Student: The target is the ribonuclease P protein component from Actinomycetota: MIGRLGTRGDFDALRRHGQRARSGPLQLQFLASVSTPRSTRVGYAIGRSVGNAVIRNRTRRRLRSIMTDLSSSESLLPCGDYLIRVQPAASQATFTELKDWTQTMLSDLKARS

The starting nanobody, numbered sequentially along its chain, is: QVQLAESGGGLVQAGGSLRLSCAASGRTLNIEYEGWFRQAPGKERDFVAGIGVRTGSTYYADSVKGRFTITRDNYKNTLYLQMDSLKPEDTAVYYCKGAVYDESRGILIFVWGQGTLVTVSS

A model of the two together, with the target as the first chain:
């Protein structure tokens, strides 16, 4: 289930104009925001193919923890909207694997700025 | 929506101390993590210290370890940064940042305060 990022237009704008990165079973879409300059929003697209509700909720919680950890350790996340899209293999990954893939995607996006 | 407001900045001589505060307010105060960042002129914003709200776990940048102490008053929803043994290189605008999970929308939101200037003179 895709996390909500405000209105429906936010999802379309990310899809159409967002920068993309991939690592392992994860994809990250990022769109810089001029409409909310003091906040950054992170949504999660975790479809039913990833697993049942218990598995999907656990995956979401792990990714949420990872984003918080990475945001506080070194790098500043650019202001904007982030969507983490999850493929089925992510449900079987370790926390360390999920963190490494997420960190790689964030680094790739930063390298393009 | 959660709002963060920093205070306590000012001018202090090297070797001195200063205590920053960050008051959190808003309709839903589900803050999971808070931290301090700083930005010197012409530089990127750098991590200073962070604290997990529920766990109380603290984290520090190497450059401030042993000199700065982060604490949080969960009753007042106020984050503090005690800064001791200040050096001229600590001069920066200090920002409070919160990680807020909005359960109803299923999104993680990072919120920043407006910043408070700290100037350390030699």
């Amino acid at each position: 289930m895709i996390g909500r990022l405000g209105t429906r237009g936010d999802f379309d704008a990310l899809r159409r104009h967002g920068q993309r990165a991939r690592s392992g079973p994860l994809q990250l879409q990022f769109l810089a925001s001029v409409s909310t300059p003091r906040s950054t929003r992170v949504g999660y697209a975790i479809g039913r193919s990833v697993g049942n509700a218990v598995i999907r909720n656990r995956t979401r919680r792990r990714l949420r923890s990872i984003m918080t950890d990475l945001s506080s350790s070194e790098s500043l996340l650019p202001c904007g909207d982030y969507l983490i899209r999850v493929q089925p293999a992510a449900s079987q990954a370790t926390f360390t694997e999920l963190k490494d893939w997420t960190q790689t995607m964030l680094s790739d996006l930063k390298a393009r700025s | 929506q959660v709002q963060l407001a920093e205070s306590g900045g000012g001018l202090v001589q090297a070797g001195g101390s200063l205590r920053l505060s960050c008051a959190a307010s808003g309709r839903t105060l589900n803050i999971e993590y808070e931290g301090w960042f700083r930005q010197a002129p012409g530089k990127e914003r750098d991590f200073v210290a962070g604290i997990g709200v529920r766990t109380g776990s603290t984290y520090y940048a190497d450059s401030v370890k042993g000199r700065f102490t982060i604490t949080r008053d969960n009753y007042k929803n106020t984050l503090y940064l005690q800064m001791d043994s200040l050096k001229p290189e600590d001069t920066a605008v200090y920002y409070c940042k919160g990680a807020v999970y909005d359960e109803s929308r299923g999104i993680l939101i990072f919120v920043w305060g407006q910043g408070t200037l700290v100037t350390v003179s030699s």

Tutor: All structures and binding effects here are model predictions, not experimental findings.

Student: What happens with K97L, Y101Q, R105Q and L108Q in CDR3?

Tutor: This variant is much less likely to bind, by the model, and has no reliable pose. In the starting design, our reference, Lys97 hydrogen-bonds to the backbone of target Ser71, while Tyr101 and Leu108 pack against target Arg64. Losing those side chains may outweigh any relief from removing Arg105's positive charge near target Arg41.

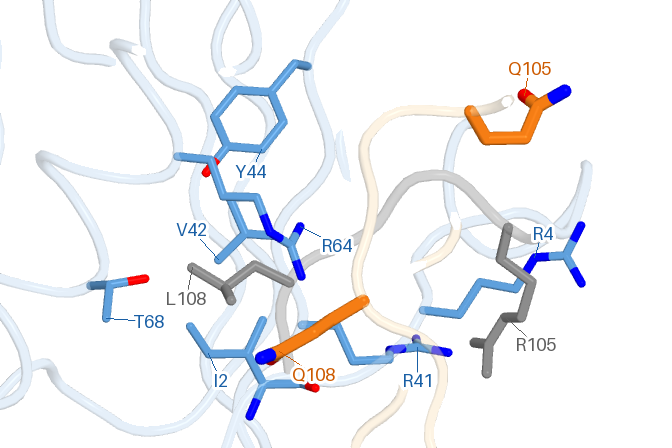
L108Q and R105Q near target Arg41, Val42 and Arg64, with old side chains gray, new ones orange and target residues blue. Dashes in these pictures mark polar contacts in a single prediction; a bond that most other predictions lack is treated as absent in the text.

Student: And E32D in CDR1 with F110L in CDR3?

Tutor: Binding is expected to be much weaker, with no dependable pose. Glu32 forms a salt bridge with target Arg64, and Phe110 rests against target Thr40, Thr68, Ser71 and Leu77. Both replacements are smaller, so they may reach their partners less well in this setting.

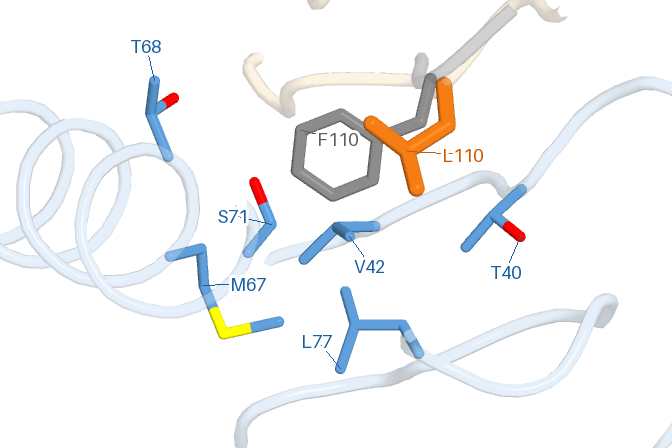
F110L laid onto the reference pose, near target Thr40, Thr68, Ser71 and Leu77.

Student: What about E32M, K97R, Y101F and I107H?

Tutor: The model makes binding far less likely and cannot place the variant confidently. Methionine cannot keep the salt bridge to target Arg64, and the more polar histidine may fit poorly where Ile107 packs on target Arg4, Leu5, Arg41 and Val42. The milder swaps at 97 and 101 cannot be judged separately.

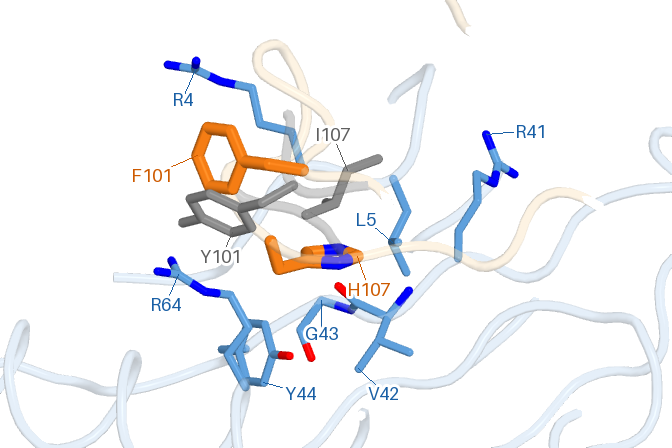
I107H and Y101F on the reference pose, with target Leu5, Val42 and Arg64.

Student: Suppose we take L29S and R105S.

Tutor: A much weaker binder is expected, with its placement unresolved. Leu29 in CDR1 has no steady target contact, and Arg105 sits near a like charge, so the contacts don't explain this.

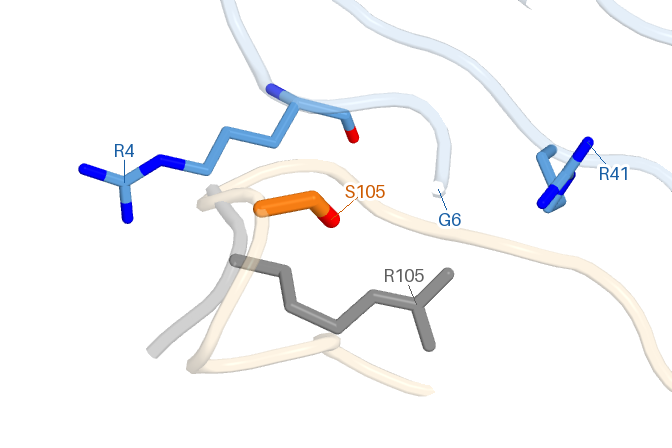
R105S on the reference pose, near target Arg4, Gly6 and Arg41.

Student: How do K97N, A99Y, R105W and I107V fare?

Tutor: The variant is about as likely to bind as the reference, by the model, but sits differently. Asn97 loses the bond to target Ser71, while Tyr99 packs on target Arg4 and hydrogen-bonds to the backbone of target Leu5. Trp105 meets target Arg8 and Phe11, and Val107 moves to target Phe11 and Ala45. These new contacts seem only to offset the old, and the reference stays.

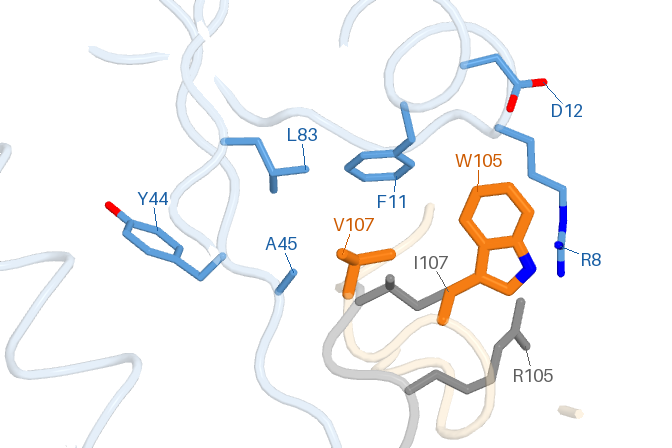
I107V and R105W, with the old binder laid onto the new pose, near target Arg8, Phe11 and Ala45.

Student: What do Y33A and R105Y do?

Tutor: They are expected to weaken binding greatly, and no clear pose emerges. Alanine removes the CDR1 ring that packs on target Thr68, a loss that taking the charge off binder position 105 may not make up for.

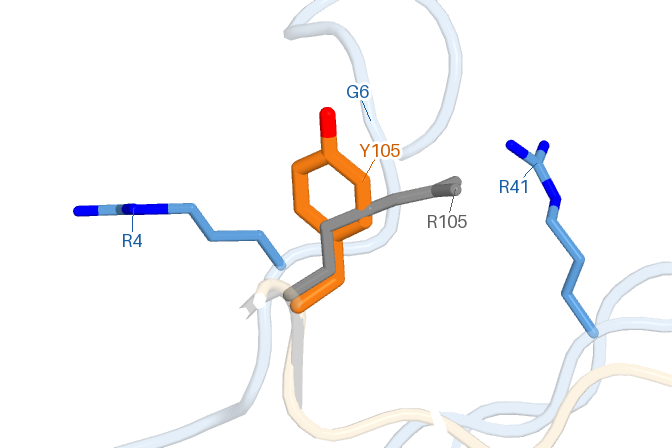
R105Y beside target Arg4, Gly6 and Arg41.

Student: And R105K, I107V, L108Y and I109V?

Tutor: This one is less likely to bind, by the model. The pose changes, and Leu108's backbone pairing with target Val42 disappears. Tyr108 instead packs on target Gly24 and hydrogen-bonds through its backbone to target Gln87, which Val107 also touches. Lys105 and Val109 find no steady partner, so the new site seems a poorer substitute.

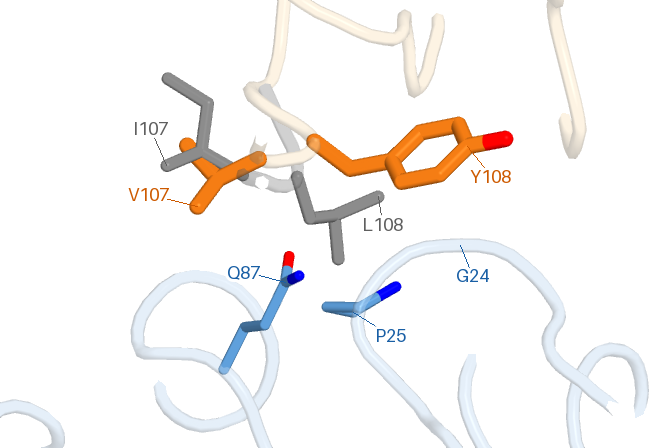
L108Y and I107V, with the old binder laid onto the new pose, near target Gly24, Pro25 and Gln87.

Student: What comes of I31T, S57K, S104D and F110L?

Tutor: Expect a far weaker binder, without a trustworthy pose. Ile31 and Ser57 have no steady target contacts to lose. Ser104 bonds to target Arg4 through its backbone, which aspartate could also do, and Leu110 offers less packing surface than phenylalanine. No single cause stands out.

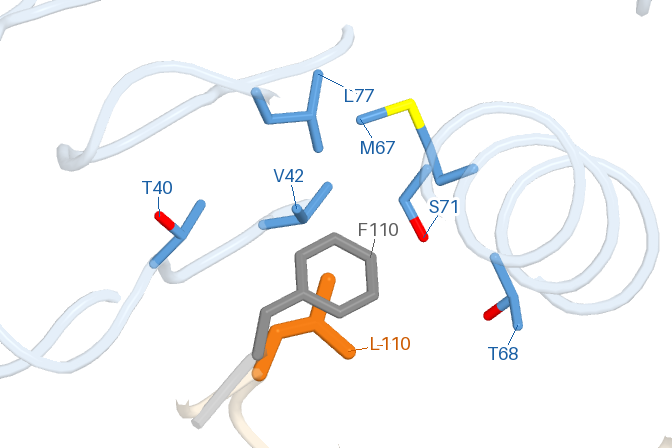
F110L on the reference pose, among target Thr40, Met67, Thr68 and Leu77.

Student: Are S104N, I107L, L108F and F110Y tolerated?

Tutor: Together they make binding much less likely, by the model, and leave the pose uncertain. In the reference, the backbones of Leu108 and Phe110 pair with target Val42 and Thr40 along a strand. The swaps look conservative, but extra bulk and altered branching might disturb that close fit.

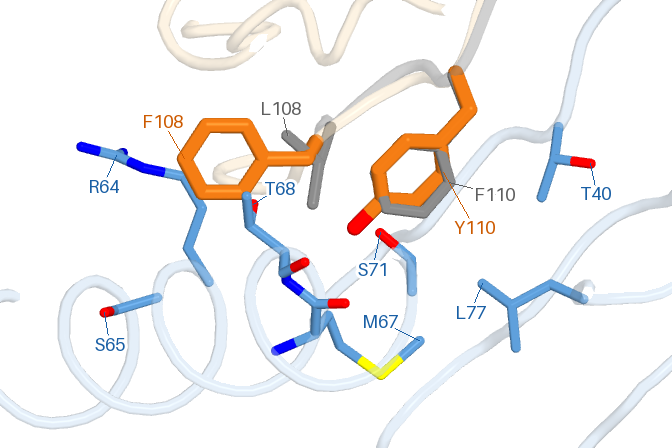
F110Y and L108F on the reference pose, near target Thr40, Arg64 and Thr68.

Student: What about E32D, G52Y, R105Y and F110L?

Tutor: This variant is expected to be a much stronger binder and becomes the reference, with all four mutations kept. In CDR2, where glycine made no steady contact, Tyr52 hydrogen-bonds to target Asp69 and Ser72 on a helix. Tyr33 gains a bond to the backbone of target Ser72, and framework Phe37 reaches target Ser73 and Glu74.

Asp32 keeps the salt bridge to target Arg64. Leu110 keeps the backbone pairing and packs on target Thr40 and Ser71, while Tyr105 only grazes target Gly3. Since E32D and F110L alone were predicted to do badly, the difference lies with one or both new tyrosines, and Tyr52's bonds make it the likelier contributor.

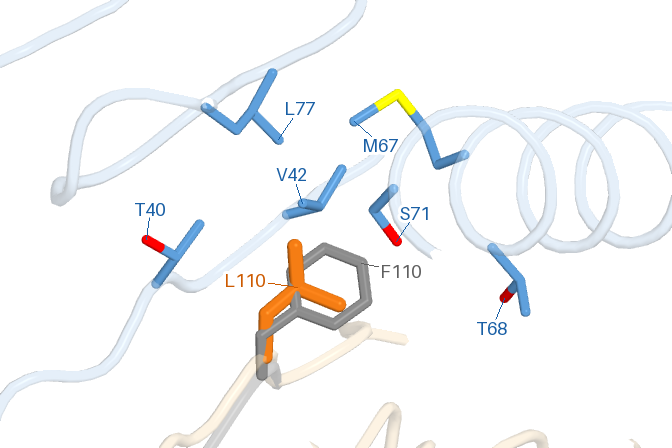
F110L among target Thr40, Thr68, Ser71 and Leu77.

Student: From that reference, what do Y105H and L110D give?

Tutor: Binding becomes far less likely, by the model, with no settled pose. Tyr105 has little contact to lose, but Leu110 lies against target Thr40 and Ser71, where a charged aspartate would probably be costly to shield from water.

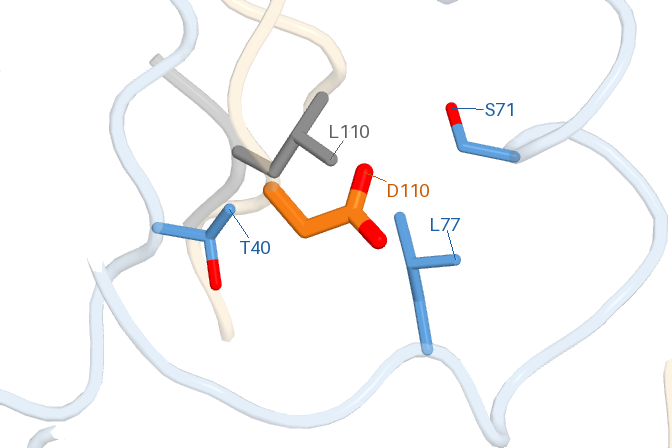
L110D on the reference pose, near target Thr40, Ser71 and Leu77.

Student: And Y33Q with Y52R?

Tutor: The expectation is a much weaker binder. Gln33 still packs on target Thr68 and bonds to target Ser72, while Arg52 trades tyrosine's hydrogen bonds for a salt bridge with target Asp69. However, the pose shifts, and binder Phe37 loses target Ser73, Glu74 and Ser75. The rings may position the nanobody better than flexible polar chains do.

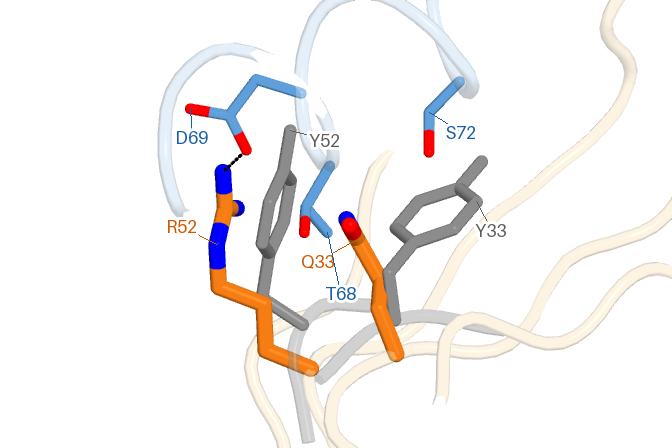
Y33Q and Y52R beside target Thr68, Asp69 and Ser72.

Student: How about Y101N and Y105M?

Tutor: By the model, the variant is much less likely to bind, and its position is unclear. Tyr101 packs against target Arg64, and the small, polar asparagine probably cannot replace that broad surface, although the change at 105 may also matter.

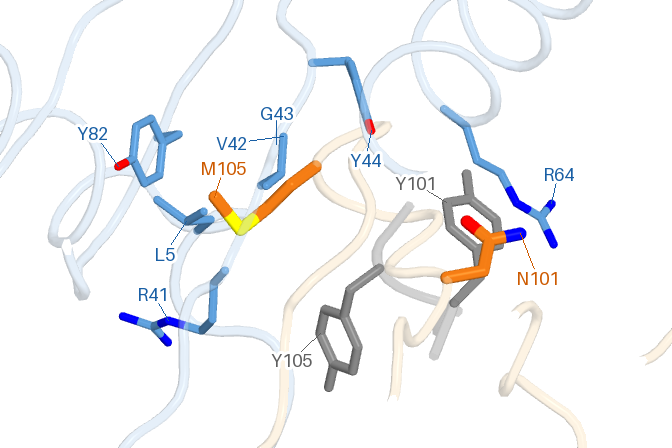
Y105M and Y101N on the reference pose, with target Arg41, Tyr44 and Arg64.

Student: What follows from A99I, D102G, L108Y and V111P?

Tutor: Much weaker binding is expected, and no convincing pose appears. Ala99, Asp102 and Val111 have little or no target contact, but Leu108 now packs on target Met67, where tyrosine may be too bulky. Glycine and proline could also reshape CDR3 and upset its strand pairing.

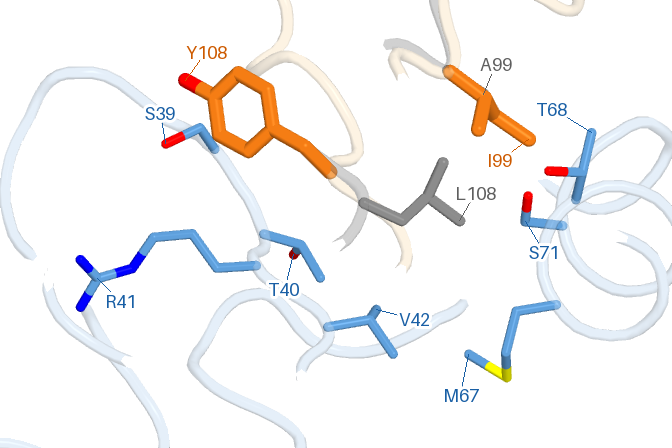
L108Y and A99I on the reference pose, near target Val42, Met67 and Thr68.

Student: And Y33N, Y52H, L108R and V111W?

Tutor: The model rates binding far less likely and offers no firm pose. Both tyrosines that bond to target Ser72 give way to shorter side chains. Arg108 would also bring positive charge beside target Met67 and near target Arg64, a plausible mismatch.

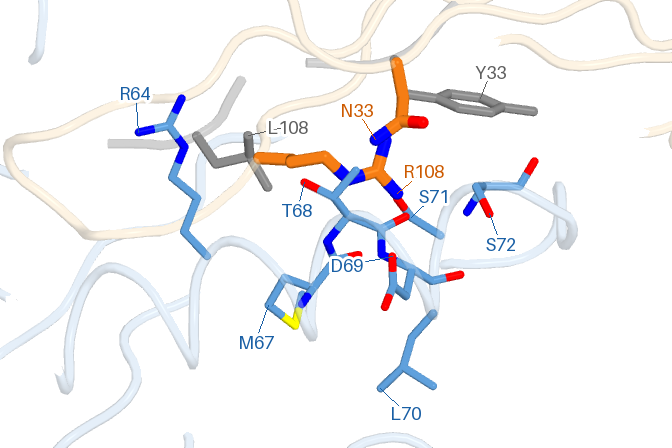
L108R and Y33N on the reference pose, near target Arg64, Met67 and Ser72.

Student: What happens with Y105D and L110F?

Tutor: This is expected to be a far weaker binder, with no reliable placement. Phenylalanine packed against target Thr40 and Ser71 in the starting design, as Leu110 does now, and Tyr105 hardly meets the target. The contacts leave the result unexplained.

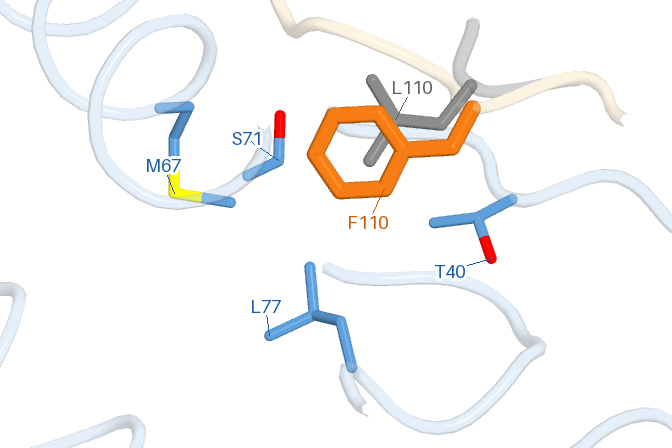
L110F on the reference pose, near target Thr40, Met67, Ser71 and Leu77.

Student: What about D32K, Y105R, L108V and I109V?

Tutor: They leave the nanobody much less likely to bind, by the model, and it lands elsewhere. Lys32 and Val108 touch target His17, Val108 also meets target Leu31, and Val109 packs on target Val34, which Arg105 only brushes. The salt bridge and the pairing with target Val42 are gone. Reversing the charge opposite target Arg64 plausibly contributes.

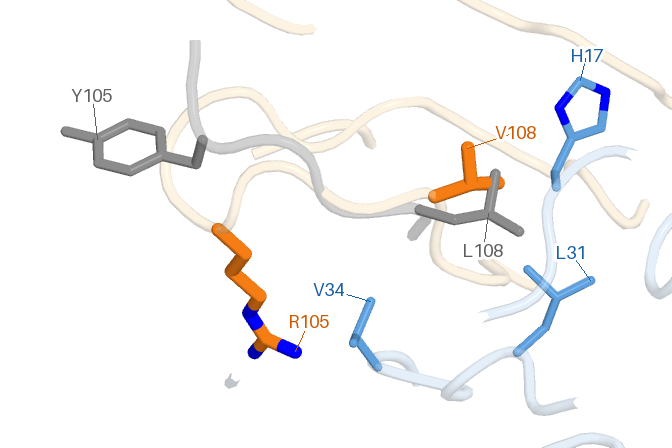
L108V and Y105R, with the old binder laid onto the new pose, near target His17, Leu31 and Val34.

Student: And D32E, Y52G, G106N and L110F?

Tutor: A much weaker binder is expected. Glu32 keeps the salt bridge, Phe110 adds packing on target Met67, Thr68 and Leu77, and Asn106 reaches target Arg60. But Gly52 loses the bonds to target Asp69 and Ser72, and Tyr33 loses hold of that serine too. This suggests that anchoring there matters more than extra packing, though no mutation is isolated.

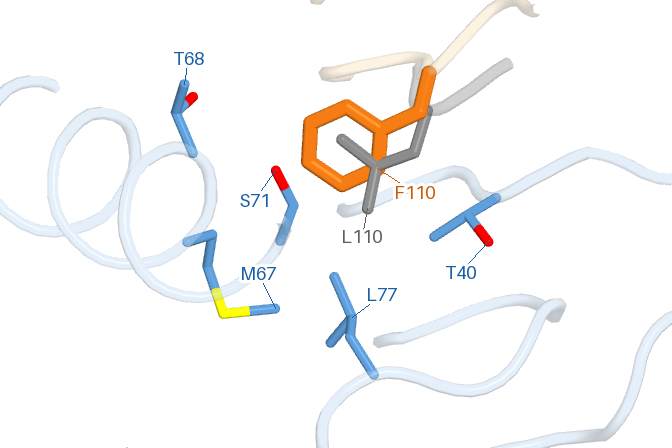
L110F among target Thr40, Met67, Thr68, Ser71 and Leu77.

Student: What do V100Y and G106L do?

Tutor: The variant is more likely to bind, by the model, and both mutations enter the reference. Gly106 only skimmed target Val42 and Tyr44, whereas Leu106 packs on target Arg60, whose hydrocarbon stem can suit a nonpolar partner. Like the valine before it, Tyr100 has no steady target contact, though an indirect effect is possible. Asp32 gains a hydrogen bond to target Thr68, and framework Trp112 gains packing and a backbone bond with target Arg38. Meanwhile, Trp112 leaves target Ser75, and Lys97 loses a bond to target Glu74.

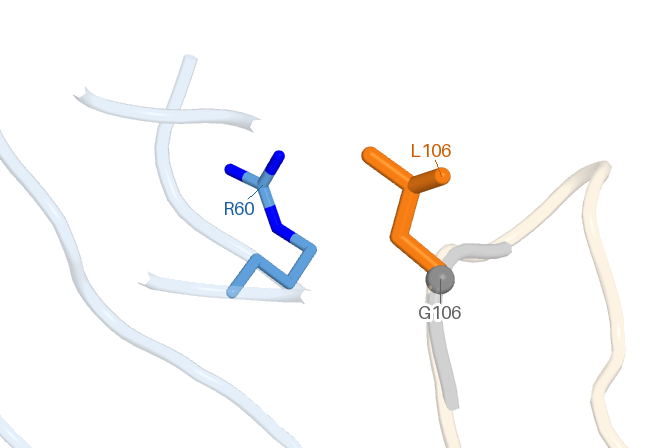
G106L beside target Arg60.

Student: Which design is best overall?

Tutor: That one, carrying E32D, G52Y, V100Y, R105Y, G106L and F110L. It is expected to be a much stronger binder than the start, and its predicted interface is confident.

Its sequence is: QVQLAESGGGLVQAGGSLRLSCAASGRTLNIDYEGWFRQAPGKERDFVAGIYVRTGSTYYADSVKGRFTITRDNYKNTLYLQMDSLKPEDTAVYYCKGAYYDESYLILILVWGQGTLVTVSS

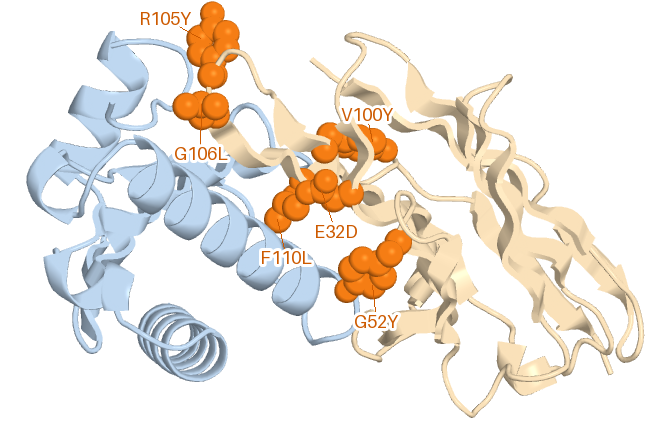
The final complex, with the target pale blue, the binder pale orange and side chains that differ from the start as orange spheres.

Student: So what does this target want from a binder?

Tutor: The predictions favor a CDR3 that pairs its backbone with target Thr40 and Val42, extended by binder Trp112 at target Arg38. Along it they favor aliphatic side chains: Leu106 against target Arg60, Ile107 against target Leu5, Arg41 and Val42, Leu108 against target Val42 and Met67, and Leu110 against target Thr40 and Ser71.

On the target's helix, Arg64 is best met by an acid at binder position 32 and by Tyr101. Binder Tyr33 and Tyr52 both hydrogen-bond to target Ser72, Tyr52 also to target Asp69, and Lys97 to the backbone of target Ser71.

The predictions disfavor variants with positive charge at binder position 32, charge at 108 or 110, larger rings at 108, or the tyrosines at 33, 52 and 101 replaced. Those mutations all came in combination, so each preference remains an inference.